# Designing a minibinder for ribosomal protein uS2

The target is small ribosomal subunit protein uS2 from the Patescibacteria group.

Target sequence: MREVTLEEMLKRGVHFGHRESRWHPKMKPYIHTLRQGIHIINLERTLECLHTAYDFLKQQASEGKVILFVGTKRQAQKLIRDAAERVETPFITERWIGGTLTNFVTIVKLIRKLKQLRSARERGDLQKYTKKEQLGFTQEIEHLEHLIGGIERLDKTPDVIFVADTKQDSLAIEEARKLHIPRVAIVDTNANPELVDYPIPANDDAVSSLELIISLMAEAVEEGKKLFSQKPVDAGVIASTDDHKDKMHTASAKLDKIEKIPV

Starting binder: MLTREERRKAYRLEKFLEVAEELLEQFLELRDEAREEIEEIVEEAGDLSEEEKEELREELWDGFYDEWEEYMMETFDELEEELDREEQ

The two are predicted to dock like this:
Amino acid sequence: MREVTLEEMLKRGVHFGHRESRWHPKMKPYIHTLRQGIHIINLERTLECLHTAYDFLKQQASEGKVILFVGTKRQAQKLIRDAAERVETPFITERWIGGTLTNFVTIVKLIRKLKQLRSARERGDLQKYTKKEQLGFTQEIEHLEHLIGGIERLDKTPDVIFVADTKQDSLAIEEARKLHIPRVAIVDTNANPELVDYPIPANDDAVSSLELIISLMAEAVEEGKKLFSQKPVDAGVIASTDDHKDKMHTASAKLDKIEKIPV
Amino acid sequence: MLTREERRKAYRLEKFLEVAEELLEQFLELRDEAREEIEEIVEEAGDLSEEEKEELREELWDGFYDEWEEYMMETFDELEEELDREEQ
Repeated sequence: MREVTLEEMLKRGVHFGHRESRWHPKMKPYIHTLRQGIHIINLERTLECLHTAYDFLKQQASEGKVILFVGTKRQAQKLIRDAAERVETPFITERWIGGTLTNFVTIVKLIRKLKQLRSARERGDLQKYTKKEQLGFTQEIEHLEHLIGGIERLDKTPDVIFVADTKQDSLAIEEARKLHIPRVAIVDTNANPELVDYPIPANDDAVSSLELIISLMAEAVEEGKKLFSQKPVDAGVIASTDDHKDKMHTASAKLDKIEKIPV
Repeated sequence: MLTREERRKAYRLEKFLEVAEELLEQFLELRDEAREEIEEIVEEAGDLSEEEKEELREELWDGFYDEWEEYMMETFDELEEELDREEQ
């Protein structure tokens, strides 16, 4: 991880706790002080957590694992999309569809529908419809691209999720927990850090705070992907054995659980 | 025994912490003033529903926090420039 100083974190406002919400009691170990309704986050703890989360994401990416970036809060949407596109990882920024992880079959159907509509448009098959109907298909394509375009390349549930705001995207956290998918997340003072495997105590409202953390997590994924792509294919017989079997078994078991969960 | 570079880094951090404390005190004052102003604006918007009033509060608070973030970053930029000059 590049050097991150306490000065940079102070300048970016990382230490300012959440604006108006009550603090969560489990955040106590991450709090430096309370000043007139503002909880000040302990930036030495933040730095430790940043290093831990960075090393985890890098290691996961170096094993070929897929990390999903999630940030639907206004301040995080562009940051998440830009970072995820740069490092070529899946992302969700518009909104989290209930069942994205726990009912992934539904997501696969939406992805298939989007691909089918695009293909039909490119072949000219939509020209047989009225102008009103053609506009309707175009609007549906745009809607699906906006909603699921960031996860279009997923063929199975992700191995890890990163979430920029655990309260805003609490459903994503809950679904990942049910499937035992590791969670890395920014946790502001009003959030329960125990719902997250790799909590990063930080201000989740300031754009400059979010930018620092999101860019570091994307850098970790990028470094891990570089290490993964450097593994020799001819010598990769060992790399394709027990680790690949474990990944395939885990993904399959999660998909089976999703399909069998009662509604 | 600290090295010259370690003393330099410690001095810079100390100055950042002093400015951060001053900014926190300014923030608390400005926040209290903003709260009074925001509630006056919302009170004067008598035609709005309670839901619309809450949306207006959120917009006004977003504006306050955006201005504060910019001011804080500008203040630290000025500190960094001053410290850089002193180290020349």

All structures and binding outcomes here are computed predictions, and none has been measured.

## Mutant 1

Binder Phe27 touches target Phe16, Leu28 touches target Gln36, and Glu69 hydrogen-bonds to the target backbone at Val207 and Ser208. How does Phe27Tyr+Leu28His+Glu69Asp affect affinity?

Result: Predicted affinity falls sharply. No reliable complex emerges, and no single substitution can be blamed. The starting design remains the incumbent.

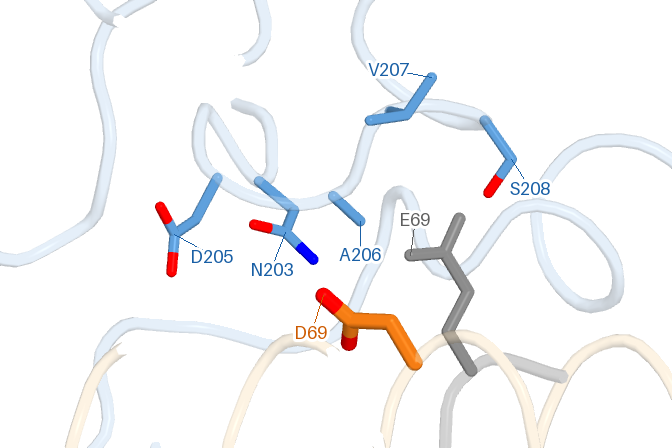
Glu69Asp near target Ala206, Val207 and Ser208, with the old side chain gray, the new one orange and target residues blue. Each close-up shows one of several predicted models, with close polar atoms joined by dashes; the text counts only contacts that most of the models share.

## Mutant 2

Binder Glu21 and Glu80 form salt bridges with target Arg35 and Lys11, respectively. Would ordering Glu21Ile+Glu80Tyr give a better binder?

Result: No, a much worse one is predicted, with no dependable placement on the target. Neither replacement carries a charge, so lost salt bridges are a likely cause.

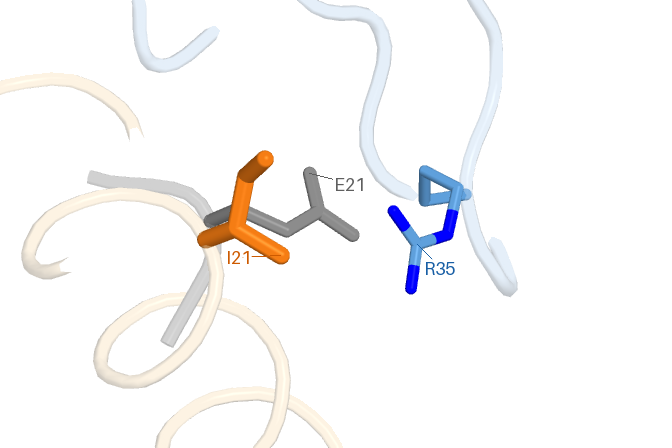
Glu21Ile beside target Arg35, overlaid on the starting pose.

## Mutant 3

Binder Leu28 touches target Gln36, Arg31 hydrogen-bonds to that residue's backbone, and Asp62 pairs with target Arg19. Does Leu28Gln+Arg31Met+Asp62Thr make the binder stickier?

Result: No, far less sticky in the model, which cannot settle on a pose. Methionine's side chain cannot donate that hydrogen bond and threonine cannot form a salt bridge; either loss may matter.

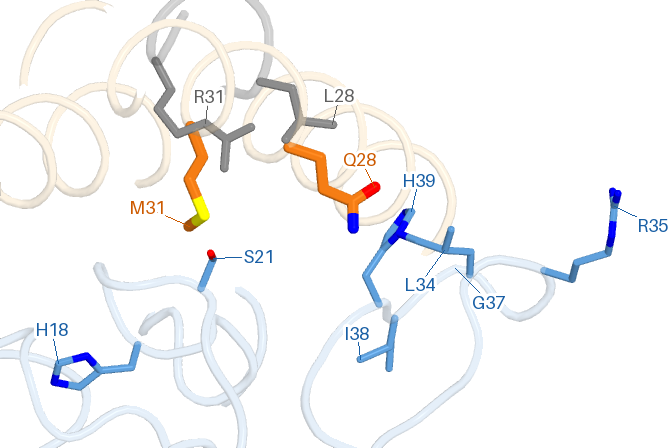
Leu28Gln and Arg31Met near target His18, Arg35 and Ile38.

## Mutant 4

Binder Leu24 rests against target Phe16, Arg35 and Ile40. Would Leu24His bind more weakly than the incumbent, or more strongly?

Result: Much more weakly, by prediction. The docking becomes uncertain, perhaps because a polar ring suits this largely greasy patch poorly.

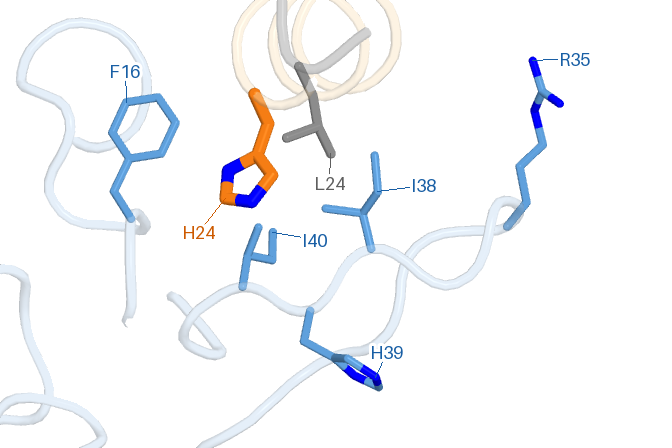
Leu24His among target Phe16, Arg35, Ile38 and Ile40.

## Mutant 5

Binder Tyr65 lies against target Arg19, while Trp68 grazes target Phe16 and Met73 grazes target Lys11 and Ser208. Evaluate the effect of Tyr65Gln+Trp68Met+Met73Thr on affinity.

Result: Computed affinity drops steeply, and no trustworthy pose remains. All three side chains shrink, which may strip away too much contact surface.

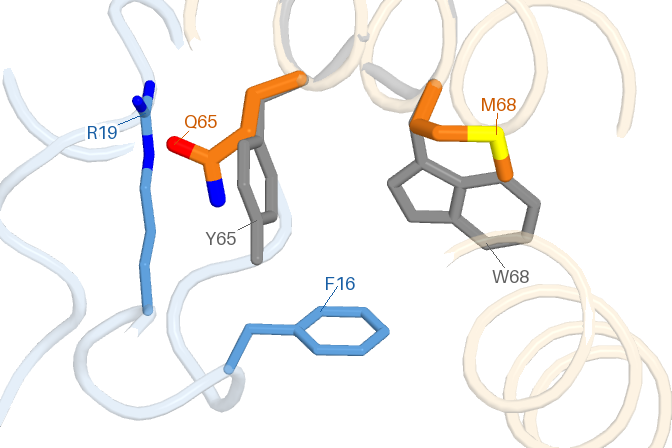
Tyr65Gln and Trp68Met near target Phe16 and Arg19, overlaid on the starting pose.

## Mutant 6

Binder Phe76 covers target Leu10 and Lys11. Would ordering Phe76Leu give a better binder?

Result: No, a far worse one is expected, with no convincing complex. Leucine is also hydrophobic, so the ring's size or flat face probably matters.

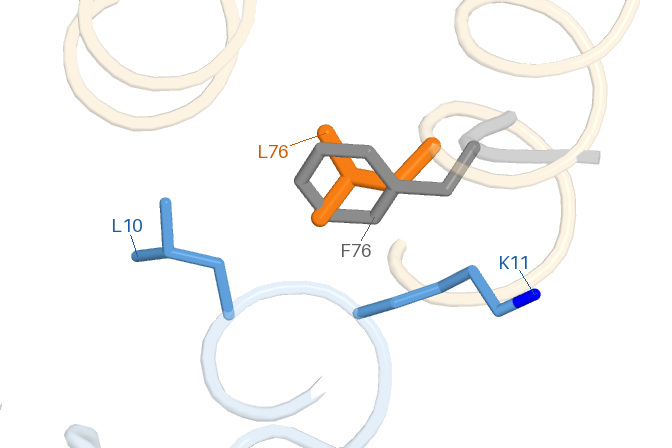
Phe76Leu beside target Leu10 and Lys11.

## Mutant 7

Binder Met72 contacts target Gly13 and Phe16. Does Met72Arg make the binder stickier?

Result: Yes, it is predicted to be stickier and becomes the incumbent. Arg72 lies along target Arg12 and Gly13, hydrogen-bonding to Ser208 and the backbone of Lys11 and Arg12. Binder Met73 also settles against target Lys11. Arginine likely helps by donating to backbone carbonyls at a target helix's end.

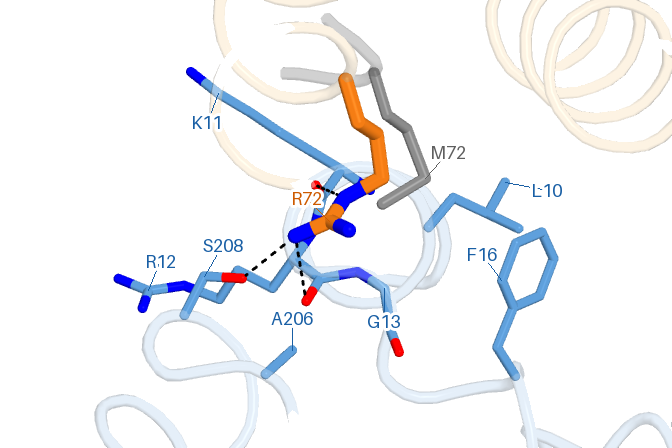
Met72Arg near target Lys11, Arg12, Gly13 and Ser208.

## Mutant 8

Binder Gly63 has no lasting target contact. Glu69 touches target Ala206 and Val207, and hydrogen-bonds to Ser208 and the backbone of Val207 and Ser208. Would Gly63Glu+Glu69Asp bind more weakly or more strongly?

Result: More strongly, in the model, so both substitutions carry forward. Asp69 bonds only to target Ser208, through backbone and side chain. Binder Asp62 and Met73 gain contact with target Arg74 and Arg12, respectively, though binder Arg31 and Arg72 lose their bonds to target Gln36 and Ser208. Glu63 stays off the interface but may steady its helix; neither substitution can be credited alone.

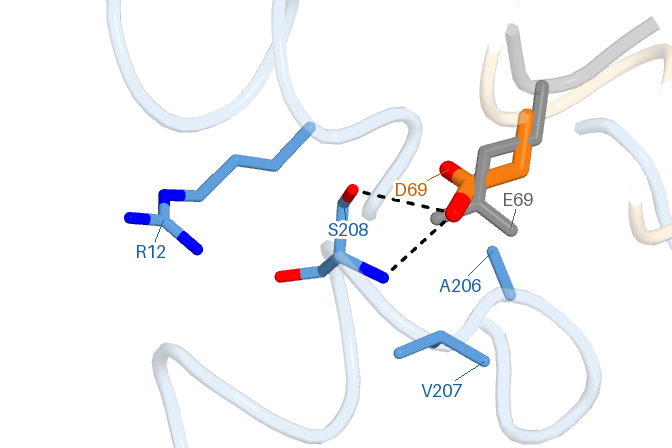
Glu69Asp near target Ala206, Val207 and Ser208.

## Mutant 9

Binder Arg72 hydrogen-bonds to the target backbone at Lys11 and Arg12. How does Arg72Met affect affinity?

Result: Predicted affinity decreases. Methionine returns to target Gly13 and Phe16 without those bonds, and binder Asp69 loses its bonds to target Ser208. This supports a role for arginine's polar tip.

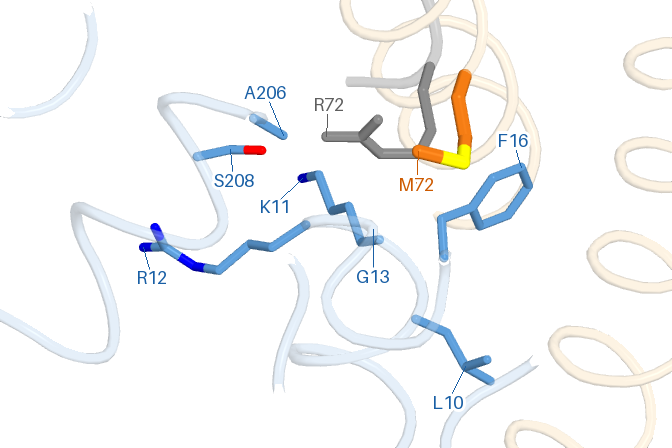
Arg72Met near target Lys11, Arg12, Gly13 and Phe16.

## Mutant 10

In the incumbent, binder Leu24 touches target Phe16 and Arg35. Would ordering Leu24His now give a better binder?

Result: No, a worse one is predicted. His24 adds contact with target Ile38 and a hydrogen bond to the target's Arg35 backbone. However, target Arg19 loses binder Asp62 and Tyr65 and ends up near the binder's own Arg31 and Arg35. That repulsion and lost pairing probably outweigh the gain.

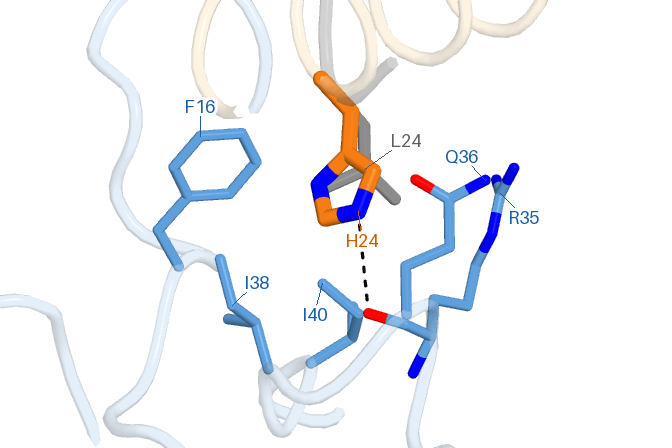
Leu24His among target Phe16, Arg35 and Ile38.

## Mutant 11

Binder Leu24 touches target Phe16 and Arg35, Glu25 only brushes target Arg35, and Glu59 has no stable contact. Does Leu24His+Glu25Asp+Glu59Asp make the binder stickier?

Result: No, it is modelled as less sticky. His24 behaves as before, and the same disruption appears around target Arg19. The aspartates make little or no contact, so histidine is the likely cause.

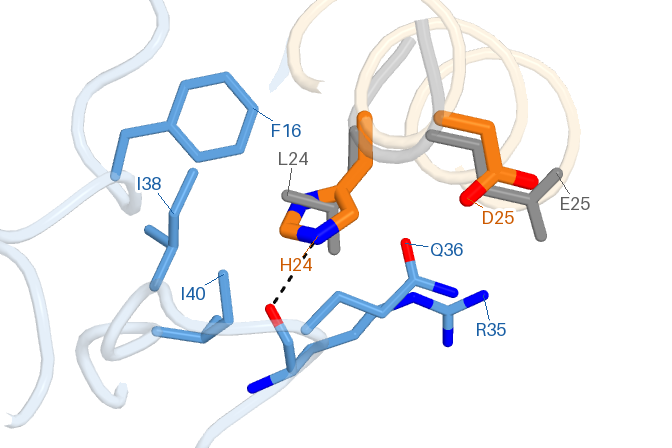
Leu24His and Glu25Asp near target Phe16, Arg35 and Gln36.

## Mutant 12

Binder Phe16 touches target Glu7, Leu28 touches target Gln36 and Ile38, and Phe76 covers target Leu10 and Lys11. Would Phe16His+Leu28Val+Phe76Tyr bind more weakly or more strongly?

Result: Stronger binding is predicted, making this the incumbent. His16 and Tyr76 keep their predecessors' partners, while Val28 and binder Arg31 lose touch with target Ile38. The contacts do not explain the gain, though more polar rings might suit the charged target Glu7 and Lys11.

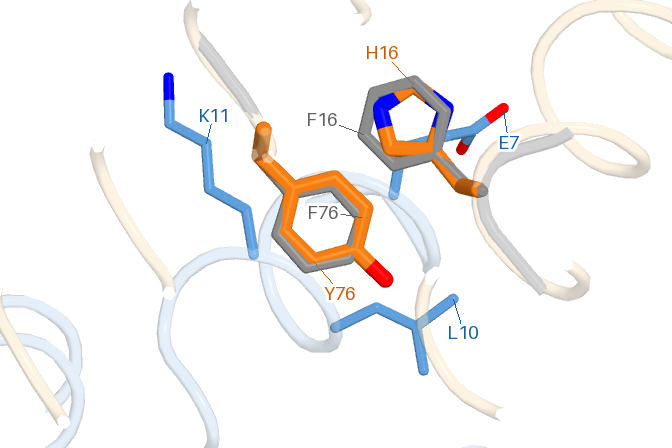
Phe76Tyr and Phe16His near target Glu7, Leu10 and Lys11.

## Mutant 13

Binder Glu21 and Glu80 still pair with target Arg35 and Lys11. Evaluate the effect of Glu21Leu+Glu80Asn on affinity.

Result: Computed affinity falls greatly. Leu21 touches target Arg35 without balancing its charge, Asn80 makes no lasting contact, and binder Arg72 loses its packing against target Arg12. As in mutant 2, at least one of these salt bridges appears important.

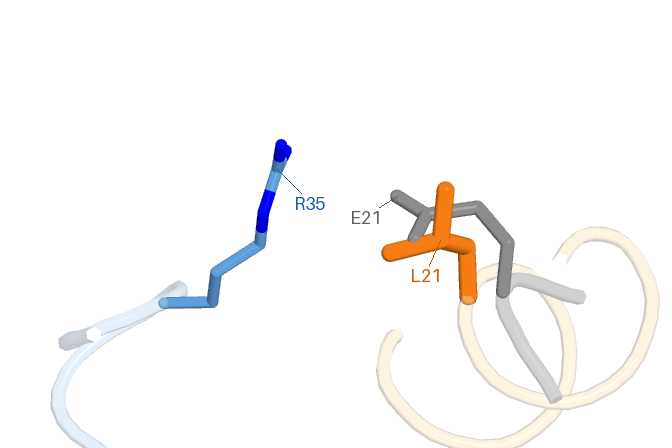
Glu21Leu beside target Arg35.

## Mutant 14

Binder Phe27 sits against target Phe16, Gly17 and Ile38. Would ordering Phe27Leu give a better binder?

Result: No, a worse one is expected. Leu27 keeps target Phe16 and Ile38 but misses Gly17, and binder Arg72 no longer rests against target Arg12. Binder Arg31 and Arg72 regain hydrogen bonds, yet these apparently cannot offset losing the ring's broader coverage.

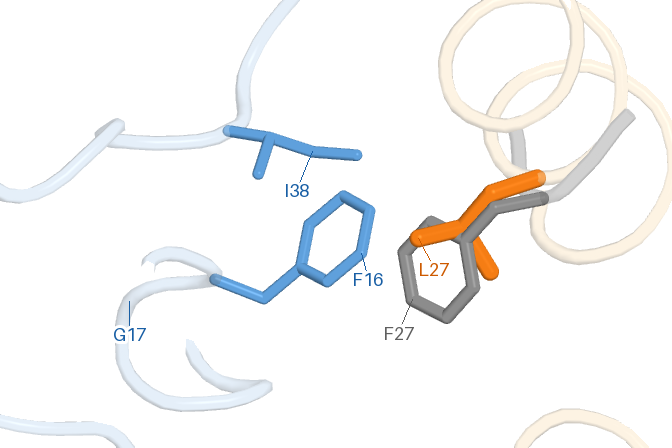
Phe27Leu among target Phe16, Gly17 and Ile38.

## Mutant 15

Binder Glu21 pairs with target Arg35, while Glu25 and Asp32 have no persistent target contacts. Does Glu21Asp+Glu25Asp+Asp32Asn make the binder stickier?

Result: No, it is predicted to be about equally sticky, and the incumbent stays. Asp21 keeps the salt bridge, Asp25 hydrogen-bonds to target Gln36, and Asn32 remains uninvolved. Charge seems to matter more than length at position 21.

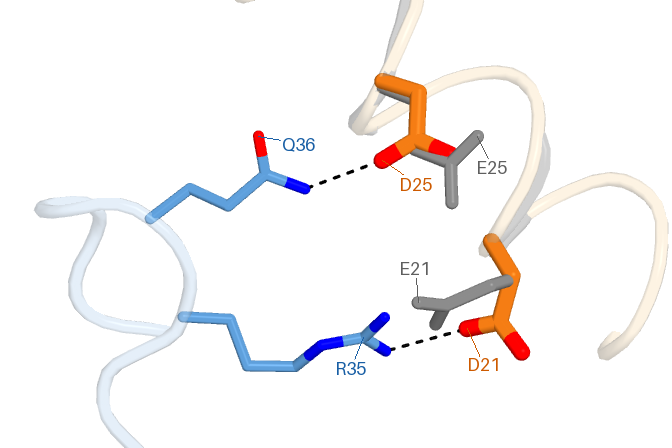
Glu21Asp and Glu25Asp near target Arg35 and Gln36.

## Mutant 16

Binder His16 touches target Glu7, Leu24 touches target Phe16 and Arg35, and Tyr65 spans target Gly17, His18 and Arg19. Would His16Asn+Leu24Ile+Tyr65Gln bind more weakly or more strongly?

Result: Far more weakly, by prediction. Asn16 stays on target Glu7, Ile24 trades target Arg35 for Ile40, and Gln65 leaves its loop for target Asp205. Binder Asp62 also loses its salt bridge to target Arg19. Tyr65Gln, shared with mutant 5, is a plausible culprit but is never tested alone.

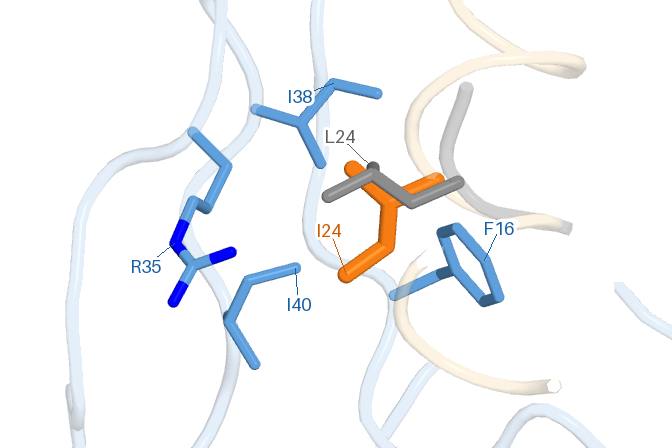
Leu24Ile among target Phe16, Arg35, Ile38 and Ile40.

## Mutant 17

Binder His16 lies against target Glu7. How does His16Tyr affect affinity?

Result: No discernible change is predicted, so the incumbent stays. Tyr16 keeps the same partner, and binder Leu24 gains contact with target Ile38. Position 16 appears to accept either ring.

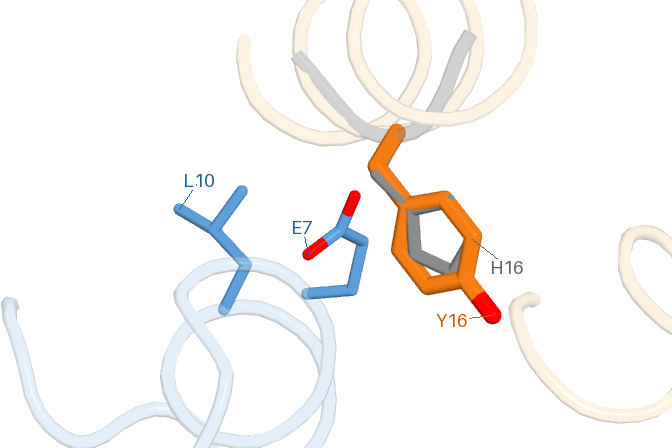
His16Tyr near target Glu7 and Leu10.

## What this target wants

The best design is mutant 12, which carries Phe16His+Leu28Val+Gly63Glu+Glu69Asp+Met72Arg+Phe76Tyr. It has a confidently modelled interface and is predicted to bind far better than the start.

Final binder: MLTREERRKAYRLEKHLEVAEELLEQFVELRDEAREEIEEIVEEAGDLSEEEKEELREELWDEFYDEWDEYRMETYDELEEELDREEQ

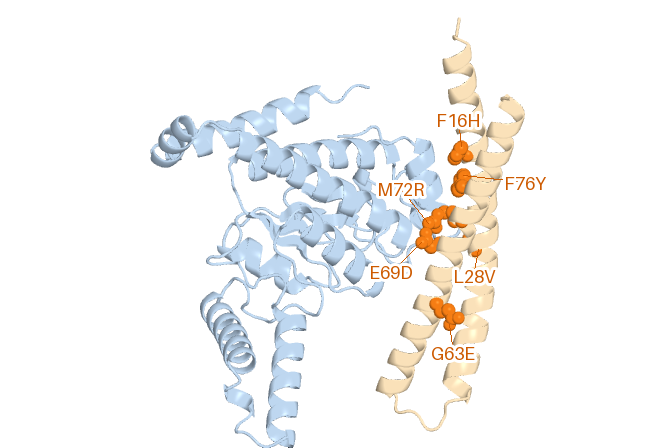
The final complex, with the target pale blue, the binder pale orange and substituted side chains as orange spheres.

The predictions favor a hydrophobic center, with binder Leu24 and Phe27 against target Phe16, and an aromatic ring at binder position 76 over target Leu10 and Lys11. They also favor arginine at binder position 72, bonded to the target backbone at Lys11 and Arg12. Binder position 69 uses an acid to engage target Ser208, while position 16 tolerates histidine or tyrosine.

Around this center, the predictions favor acids facing the target's positive charges: binder position 21 toward Arg35, 62 toward Arg19 and Arg74, 66 toward Arg74, and 77 and 80 toward Lys11. Binder Tyr65 seems worth keeping against the target's Gly17 to Arg19 loop. Support for these peripheral positions comes from combined substitutions or modelled contacts alone.

The predictions argue against histidine at binder position 24, leucine at 27 or 76, neutralizing 21 and 80 together, and bringing binder arginines close to target Arg19.